Engineer: The target is the archaeal ribose 1,5-bisphosphate phosphokinase PhnN: MKGLLFLVVGNSGSGKDAIIEWACNRNPNVTHVKRFITRPSSVETEDFVSVKKEDFKKSDYFLWWESYDKLYGIGKDVIEGLKKGRNYIVNISRDALGDAKTKWPSSVTVEITAPISLIEERLSKRGREAEPEVQRRIERAKTAPNVNPDIVIDGSNSDVSIAGKALLNFIAKKAK

The starting design is a 67-residue minibinder: QVPFPAEFRVAVDLSDFTEEERAFFNRGNYRYFLRAAGEPIPPDDELNALTPEELQRRRRALVERAQ

The two are predicted to dock like this:
């Protein structure tokens, strides 16, 4: 019995991380994957493993991509767990969807959306990126290509539980 | 062209949603499919005023135009 890989895509500022966390806290049968990122960890609560860029070896990862001058990796333990029937959910770049589907064809795509004005507001307020990078992320949101998702969830409501419940119910139905 | 998701891939169980939560979810999907089809997206006050029946009619018309 093979596990399910839920690939979550959406623009920065769309609420992806909060929505995933909400659903995963309420379903012990889906593991939120920690990504490896070539970004210094300055916040203990961020859900990633910091890797120095010189230590990032693409062959160490099941899946990798580059975004905003950072390298991202998904550990090979995820593919091993999938083969054993474990279910995972992870944020990836839209640009990595093709590679991910090639490597795990039964993977499931979740797209989280939000209006551009809300994305601009959220990115400006969180302060994680310098102002030029904020502008790059806003422009990418305006020009993001269409994907063929299995579900679309609007992340614009301030009550995360609405999008969280939609995701939770979707995972529960798919992973039965 | 991306098909309207309520008809195609995996139906999401909305039985534990309030009417307001279902309306938000369904409006979000409609907004997405308008964008995917390259159609203008109405202002939020127009979208929020649609009844479920009006929204469903607009969704069906969009699917028909995309064929």
């Amino acid at each position: 019995m093979k596990g399910l890989l839920f690939l979550v895509v959406g623009n920065s500022g769309s609420g992806k991380d909060a929505i995933i966390e909400w659903a995963c806290n309420r379903n012990p049968n889906v593991t939120h994957v920690k990504r490896f990122i070539t970004r210094p960890s300055s916040v203990e609560t961020e859900d990633f493993v910091s890797v120095k860029k010189e230590d990032f070896k693409k062959s160490d990862y099941f899946l990798w991509w580059e975004s905003y001058d950072k390298l991202y990796g998904i550990g090979k333990d995820v593919i091993e767990g999938l083969k054993k029937g474990r279910n995972y959910i992870v944020n990836i770049s839209r640009d990595a969807l093709g590679d991910a589907k090639t490597k795990w064809p039964s993977s499931v795509t979740v797209e989280i959306t939000a209006p551009i004005s809300l994305i601009e507001e959220r990115l400006s307020k969180r302060g994680r990126e310098a102002e030029p990078e904020v502008q790059r992320r806003i422009e990418r949101a305006k020009t993001a290509p269409n994907v063929n998702p299995d579900i679309v969830i609007d992340g614009s409501n301030s009550d995360v539980s609405i999008a969280g419940k939609a995701l939770l119910n979707f995972i529960a139905k798919k992973a039965k | 062209q991306v098909p309207f998701p309520a008809e195609f891939r995996v139906a999401v169980d909305l039985s534990d949603f309030t009417e307001e939560e279902r309306a938000f979810f369904n409006r979000g999907n409609y907004r997405y499919f308008l964008r995917a089809a390259g159609e203008p997206i109405p202002p939020d006050d127009e979208l929020n005023a649609l009844t479920p029946e009006e929204l469903q009619r607009r969704r069906r018309a969009l699917v028909e135009r995309a064929q």

Where does it sit?

Analyst: Against the target's C-terminal helix and the neighboring strands and loops. Residues numbered above 100 are the target's, and the rest are the binder's. A binder loop runs along Lys165, Asn169 and Lys173, while its first helix covers Val152, Asp154 and Ile162. All structures and outcomes here are computed predictions, with no laboratory measurement behind them.

Engineer: The start is our reference until something beats it. The first trial is Y32R, in the first helix. Tyr32 hydrogen-bonds to Glu111 and lies against Thr113 and Val152.

Analyst: The modelled interface deteriorates sharply, leaving no reliable placement for the binder. Arginine could pair with glutamate, but probably cannot replace the ring's packing.

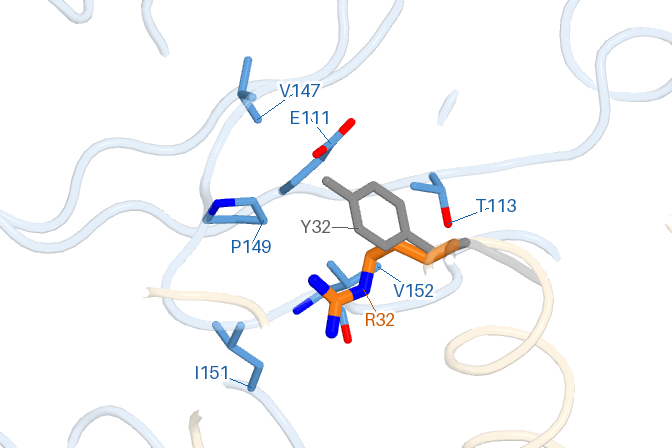
Y32R near target Glu111, Thr113 and Val152, with the old side chain gray, the new one orange and target residues blue. The close-ups each come from a single predicted structure, whose polar contacts are dashed; the text goes by what most predictions agree on, which may be fewer bonds.

Engineer: Next is D16Y+N29I+A36Y. Asp16, in the loop, hydrogen-bonds to Asn169 and, through backbone, to Lys165. In the helix, Asn29 grazes Val152, and Ala36's backbone bonds to Asn146.

Analyst: Again there is a large deterioration, with no trustworthy pose. Losing Asp16's short polar side chain may matter, but the substitutions cannot be separated.

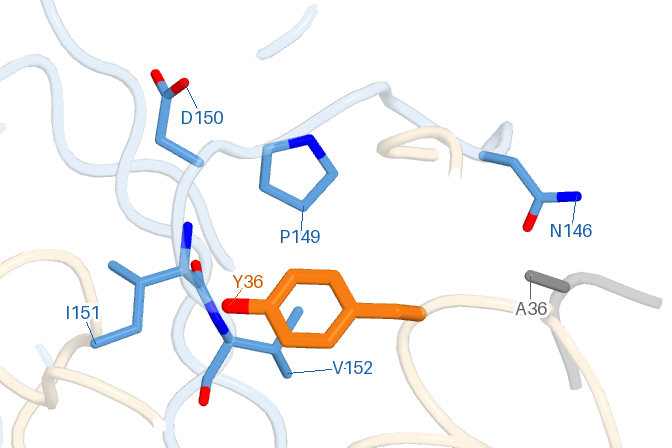
A36Y near target Asn146 and Pro149.

Engineer: What about F25W+Y32R? Phe25, also helical, rests on Ala166, and Tyr32 on the strands.

Analyst: The modelled interface is far poorer and the pose uncertain. Y32R does that alone, so we learn little about tryptophan.

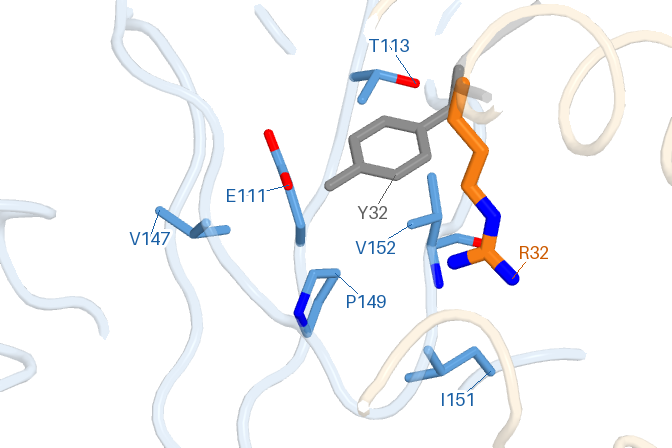
Y32R beside target Glu111, Thr113 and Val152.

Engineer: And D16Q+F24W+Y32F? Besides Asp16 and Tyr32, this changes Phe24, which packs from the helix against Asp154, Asn157 and Ile162.

Analyst: It deteriorates badly, with no dependable pose. A longer side chain at 16, a bulkier ring at 24 or the missing hydroxyl at 32 could each contribute.

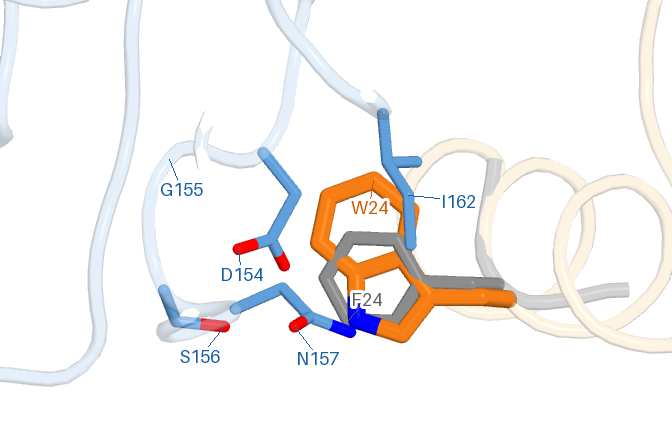
F24W near target Asp154, Asn157 and Ile162.

Engineer: D16M+F25S+A36L changes the residues touching Lys165 and Asn169, Ala166, and Asn146, respectively.

Analyst: The result is a much weaker modelled interface, and the binder's position is unresolved. Methionine cannot mimic aspartate's hydrogen bonding, and serine gives up nonpolar surface, though neither is tested alone.

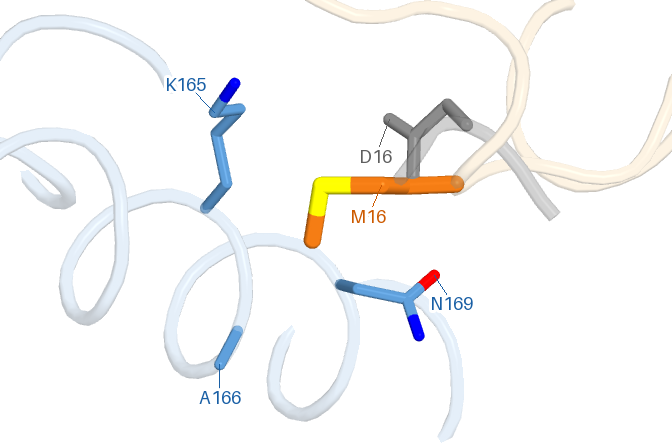
D16M near target Lys165, Ala166 and Asn169.

Engineer: How about V12A+D16N+F24V? Val12, in the loop, packs on Ile151, while Asp16 and Phe24 have the partners we've described.

Analyst: The modelled interface is essentially unchanged, so the reference stays. Asn16 keeps aspartate's hydrogen bonds, suggesting that shape and polarity matter more there than charge. Ala12 only brushes Ile151, and Val24 retains Asn157 and Ile162. Ala11 loses its backbone bond to Lys173, but Phe25 reaches Ile153, perhaps compensating.

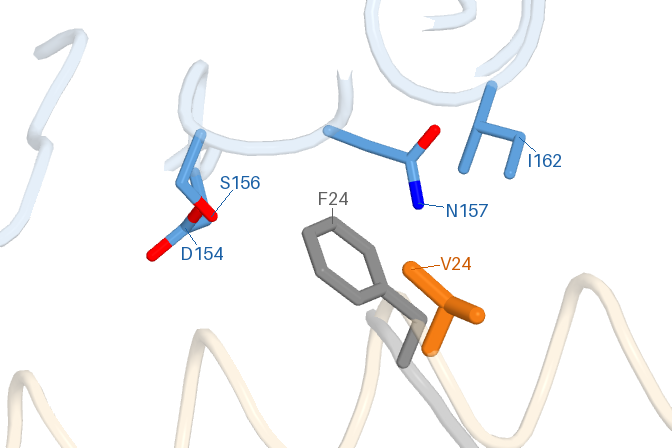
F24V near target Asp154, Asn157 and Ile162.

Engineer: Then N29T alone, where asparagine just grazes Val152.

Analyst: The modelled interface improves, making this the reference. Thr29 has no lasting target contact, so the effect is probably indirect. Phe8 now packs on Ile151 and Val152, and Val10 on Lys173, while Tyr32 lets go of Glu111.

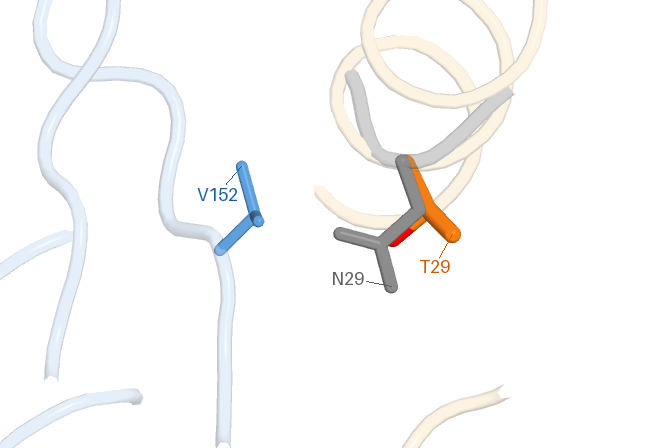
N29T near target Val152.

Engineer: On that background comes A6K+A36K+L50M. Ala36 now hardly touches Asn146, and loop residues Ala6 and Leu50 make no consistent contact.

Analyst: This improves it further, and all three substitutions carry forward. Lys36 packs against Asn146 and hydrogen-bonds to it, plausibly thanks to its reach, though its share is not isolated. Lys6 and Met50 stay clear. Val12 gains Ala166, while Tyr32's bond to the Val147 backbone and Arg35's salt bridge with Glu111 disappear.

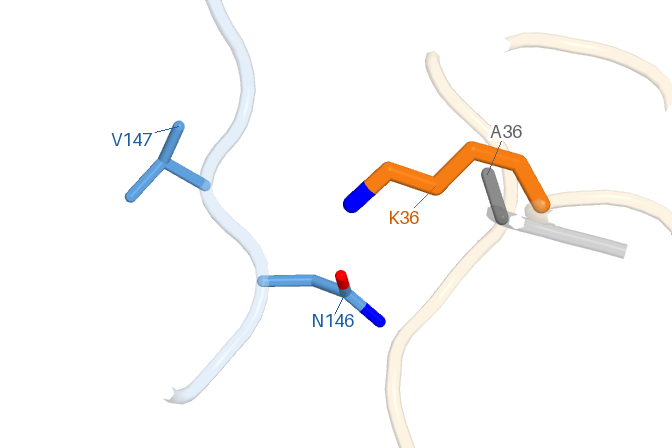
A36K near target Asn146 and Val147.

Engineer: What does F24V do by itself? Phe24 still covers Asp154, Asn157 and Ile162.

Analyst: The modelled interface deteriorates steeply, and no pose is convincing. Valine probably covers too little of that patch. Yet it is tolerated alongside V12A+D16N in the starting design, so its cost appears to depend on the surrounding sequence.

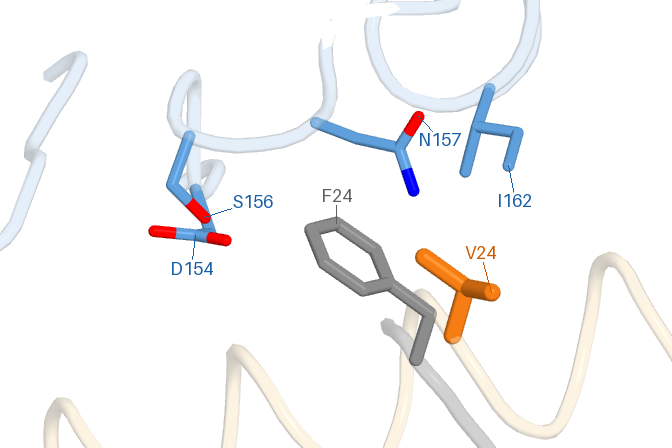
F24V beside target Asp154, Asn157 and Ile162.

Engineer: Next, R9Y+R31I+K36H. Arg9, in the loop, now forms a salt bridge with Asp150, and helical Arg31 forms one with Asp154. Lys36 holds Asn146.

Analyst: A large deterioration follows, with the binder no longer placed reliably. Removing positive charges that face aspartates is a plausible cause, but no single substitution can be blamed.

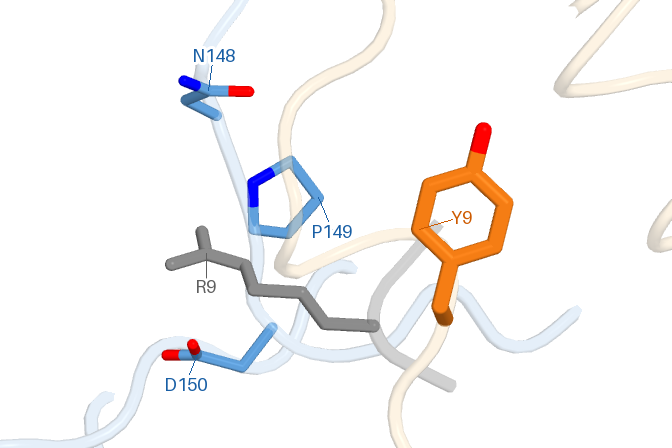
R9Y near target Asn148, Pro149 and Asp150.

Engineer: And V10E+P52A? Neither Val10 in the loop nor Pro52 in the third helix steadily touches the target in this reference.

Analyst: The modelled interface improves, and both join the reference. Glu10 only skims Lys173, Ala52 makes no regular contact, and Arg9 loses its bridge to Asp150. Negative charge may suit the nearby Lys173 and Lys174, but the contacts don't really explain the gain.

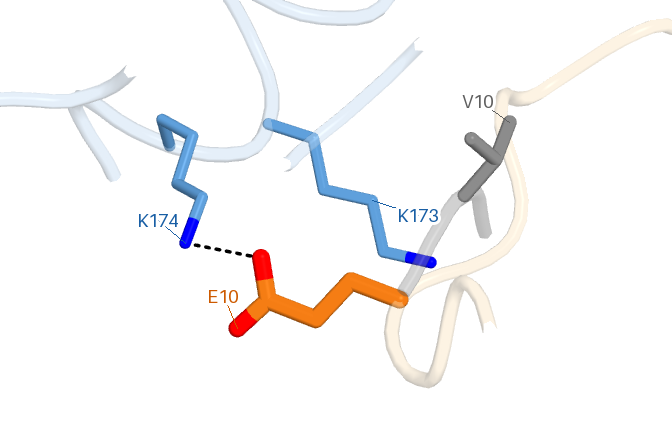
V10E near target Lys173 and Lys174.

Engineer: D16A changes only the aspartate bonded to Lys165 and Asn169.

Analyst: Here the modelled interface deteriorates greatly. Ala16 scarcely meets Lys165, and the hydrogen bonds are gone. Val12 shifts from Ala166 to Asn169, and Glu21 stops packing on Ile162. A short polar side chain seems to anchor this loop, consistent with asparagine being tolerated earlier.

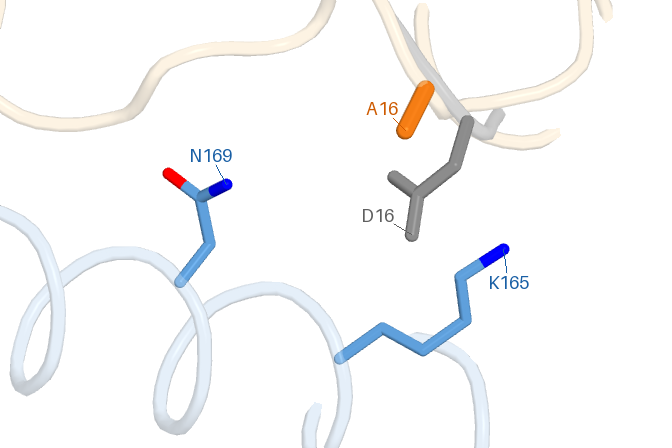
D16A near target Lys165 and Asn169.

Engineer: What about F24A+N26F+L62I? Phe24 has its usual patch. Asn26 in the first helix and Leu62 in the third have no stable target partners.

Analyst: The modelled interface deteriorates. Ala24 barely reaches Asp154 and Ile162, and the other two remain uninvolved. Phe25 picks up Ile151 and Arg35 bridges to Glu111, but Val12 loses Ala166. The missing ring is the likeliest cause.

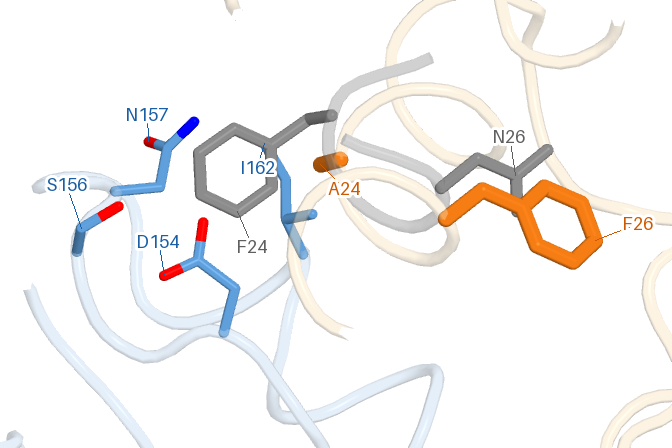
F24A and N26F, with target Asp154, Asn157 and Ile162.

Engineer: And F24A+L62I, removing the same ring contacts while leaving Asn26 alone?

Analyst: That also falls short of the reference, so the loss doesn't require N26F. Ala24 has only glancing contact with Asp154, Asn157 and Ile162. Since Ile62 stays off the target, lost packing at 24 remains the best explanation, although L62I could affect the fold.

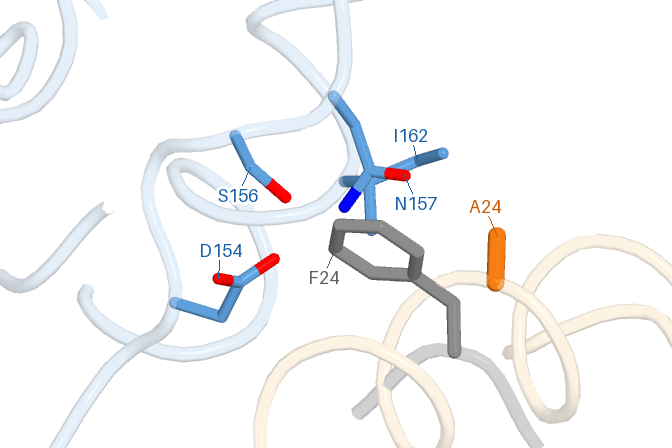
F24A near target Asp154, Asn157 and Ile162.

Engineer: Now R22K+K36R+E46D. Lys36 packs on and bonds to Asn146. Arg22 and Glu46, in the first and second helices, lack persistent contacts.

Analyst: The modelled interface improves, and all three are kept. Arg36 packs on Asn146 and hydrogen-bonds to the Val147 backbone, which suits a long side chain rich in hydrogen-bond donors. Val2 settles against Asn146, Val147 and Asn148, while Tyr32 leaves Pro149. Lys22 and Asp46 stay off the target, so Arg36 is the likeliest contributor, though it isn't tested alone.

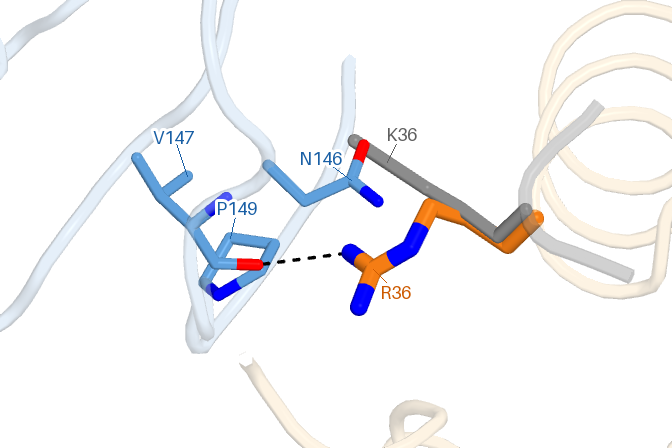
K36R near target Asn146, Val147 and Pro149.

Engineer: Which design is best overall?

Analyst: That last one, whose predicted interface is confident and far better than the start's. It carries A6K+V10E+R22K+N29T+A36R+E46D+L50M+P52A: QVPFPKEFREAVDLSDFTEEEKAFFNRGTYRYFLRRAGEPIPPDDDLNAMTAEELQRRRRALVERAQ

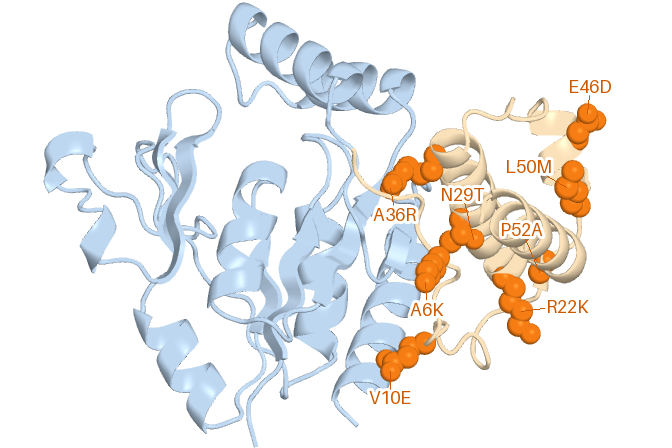
The final complex, with the target pale blue, the binder pale orange and side chains that differ from the start shown as orange spheres.

Engineer: So what does this target want from a binder?

Analyst: The predictions favor aromatic packing flanked by polar anchors. Keep Phe24 over Asp154, Asn157 and Ile162, and Tyr32 against Glu111, Thr113 and Val152. Position 16 suits a short hydrogen-bonding side chain for Asn169, either aspartate or possibly asparagine. Phe8, Val12, Phe17 and Phe25 supply further nonpolar packing around Ile151 and Ala166.

In the final model, Glu10 pairs with Lys174, Glu21 with Lys165, and Arg31 with Asp154, while backbone bonds from residues 11 and 13 secure the loop. Threonine is favored at 29, apparently indirectly. Lysine or arginine at 36 appears to suit the Asn146 loop, though that evidence comes from combined substitutions. The predictions argue against arginine at 32, alanine at 16 and, in most backgrounds tried, a small side chain at 24.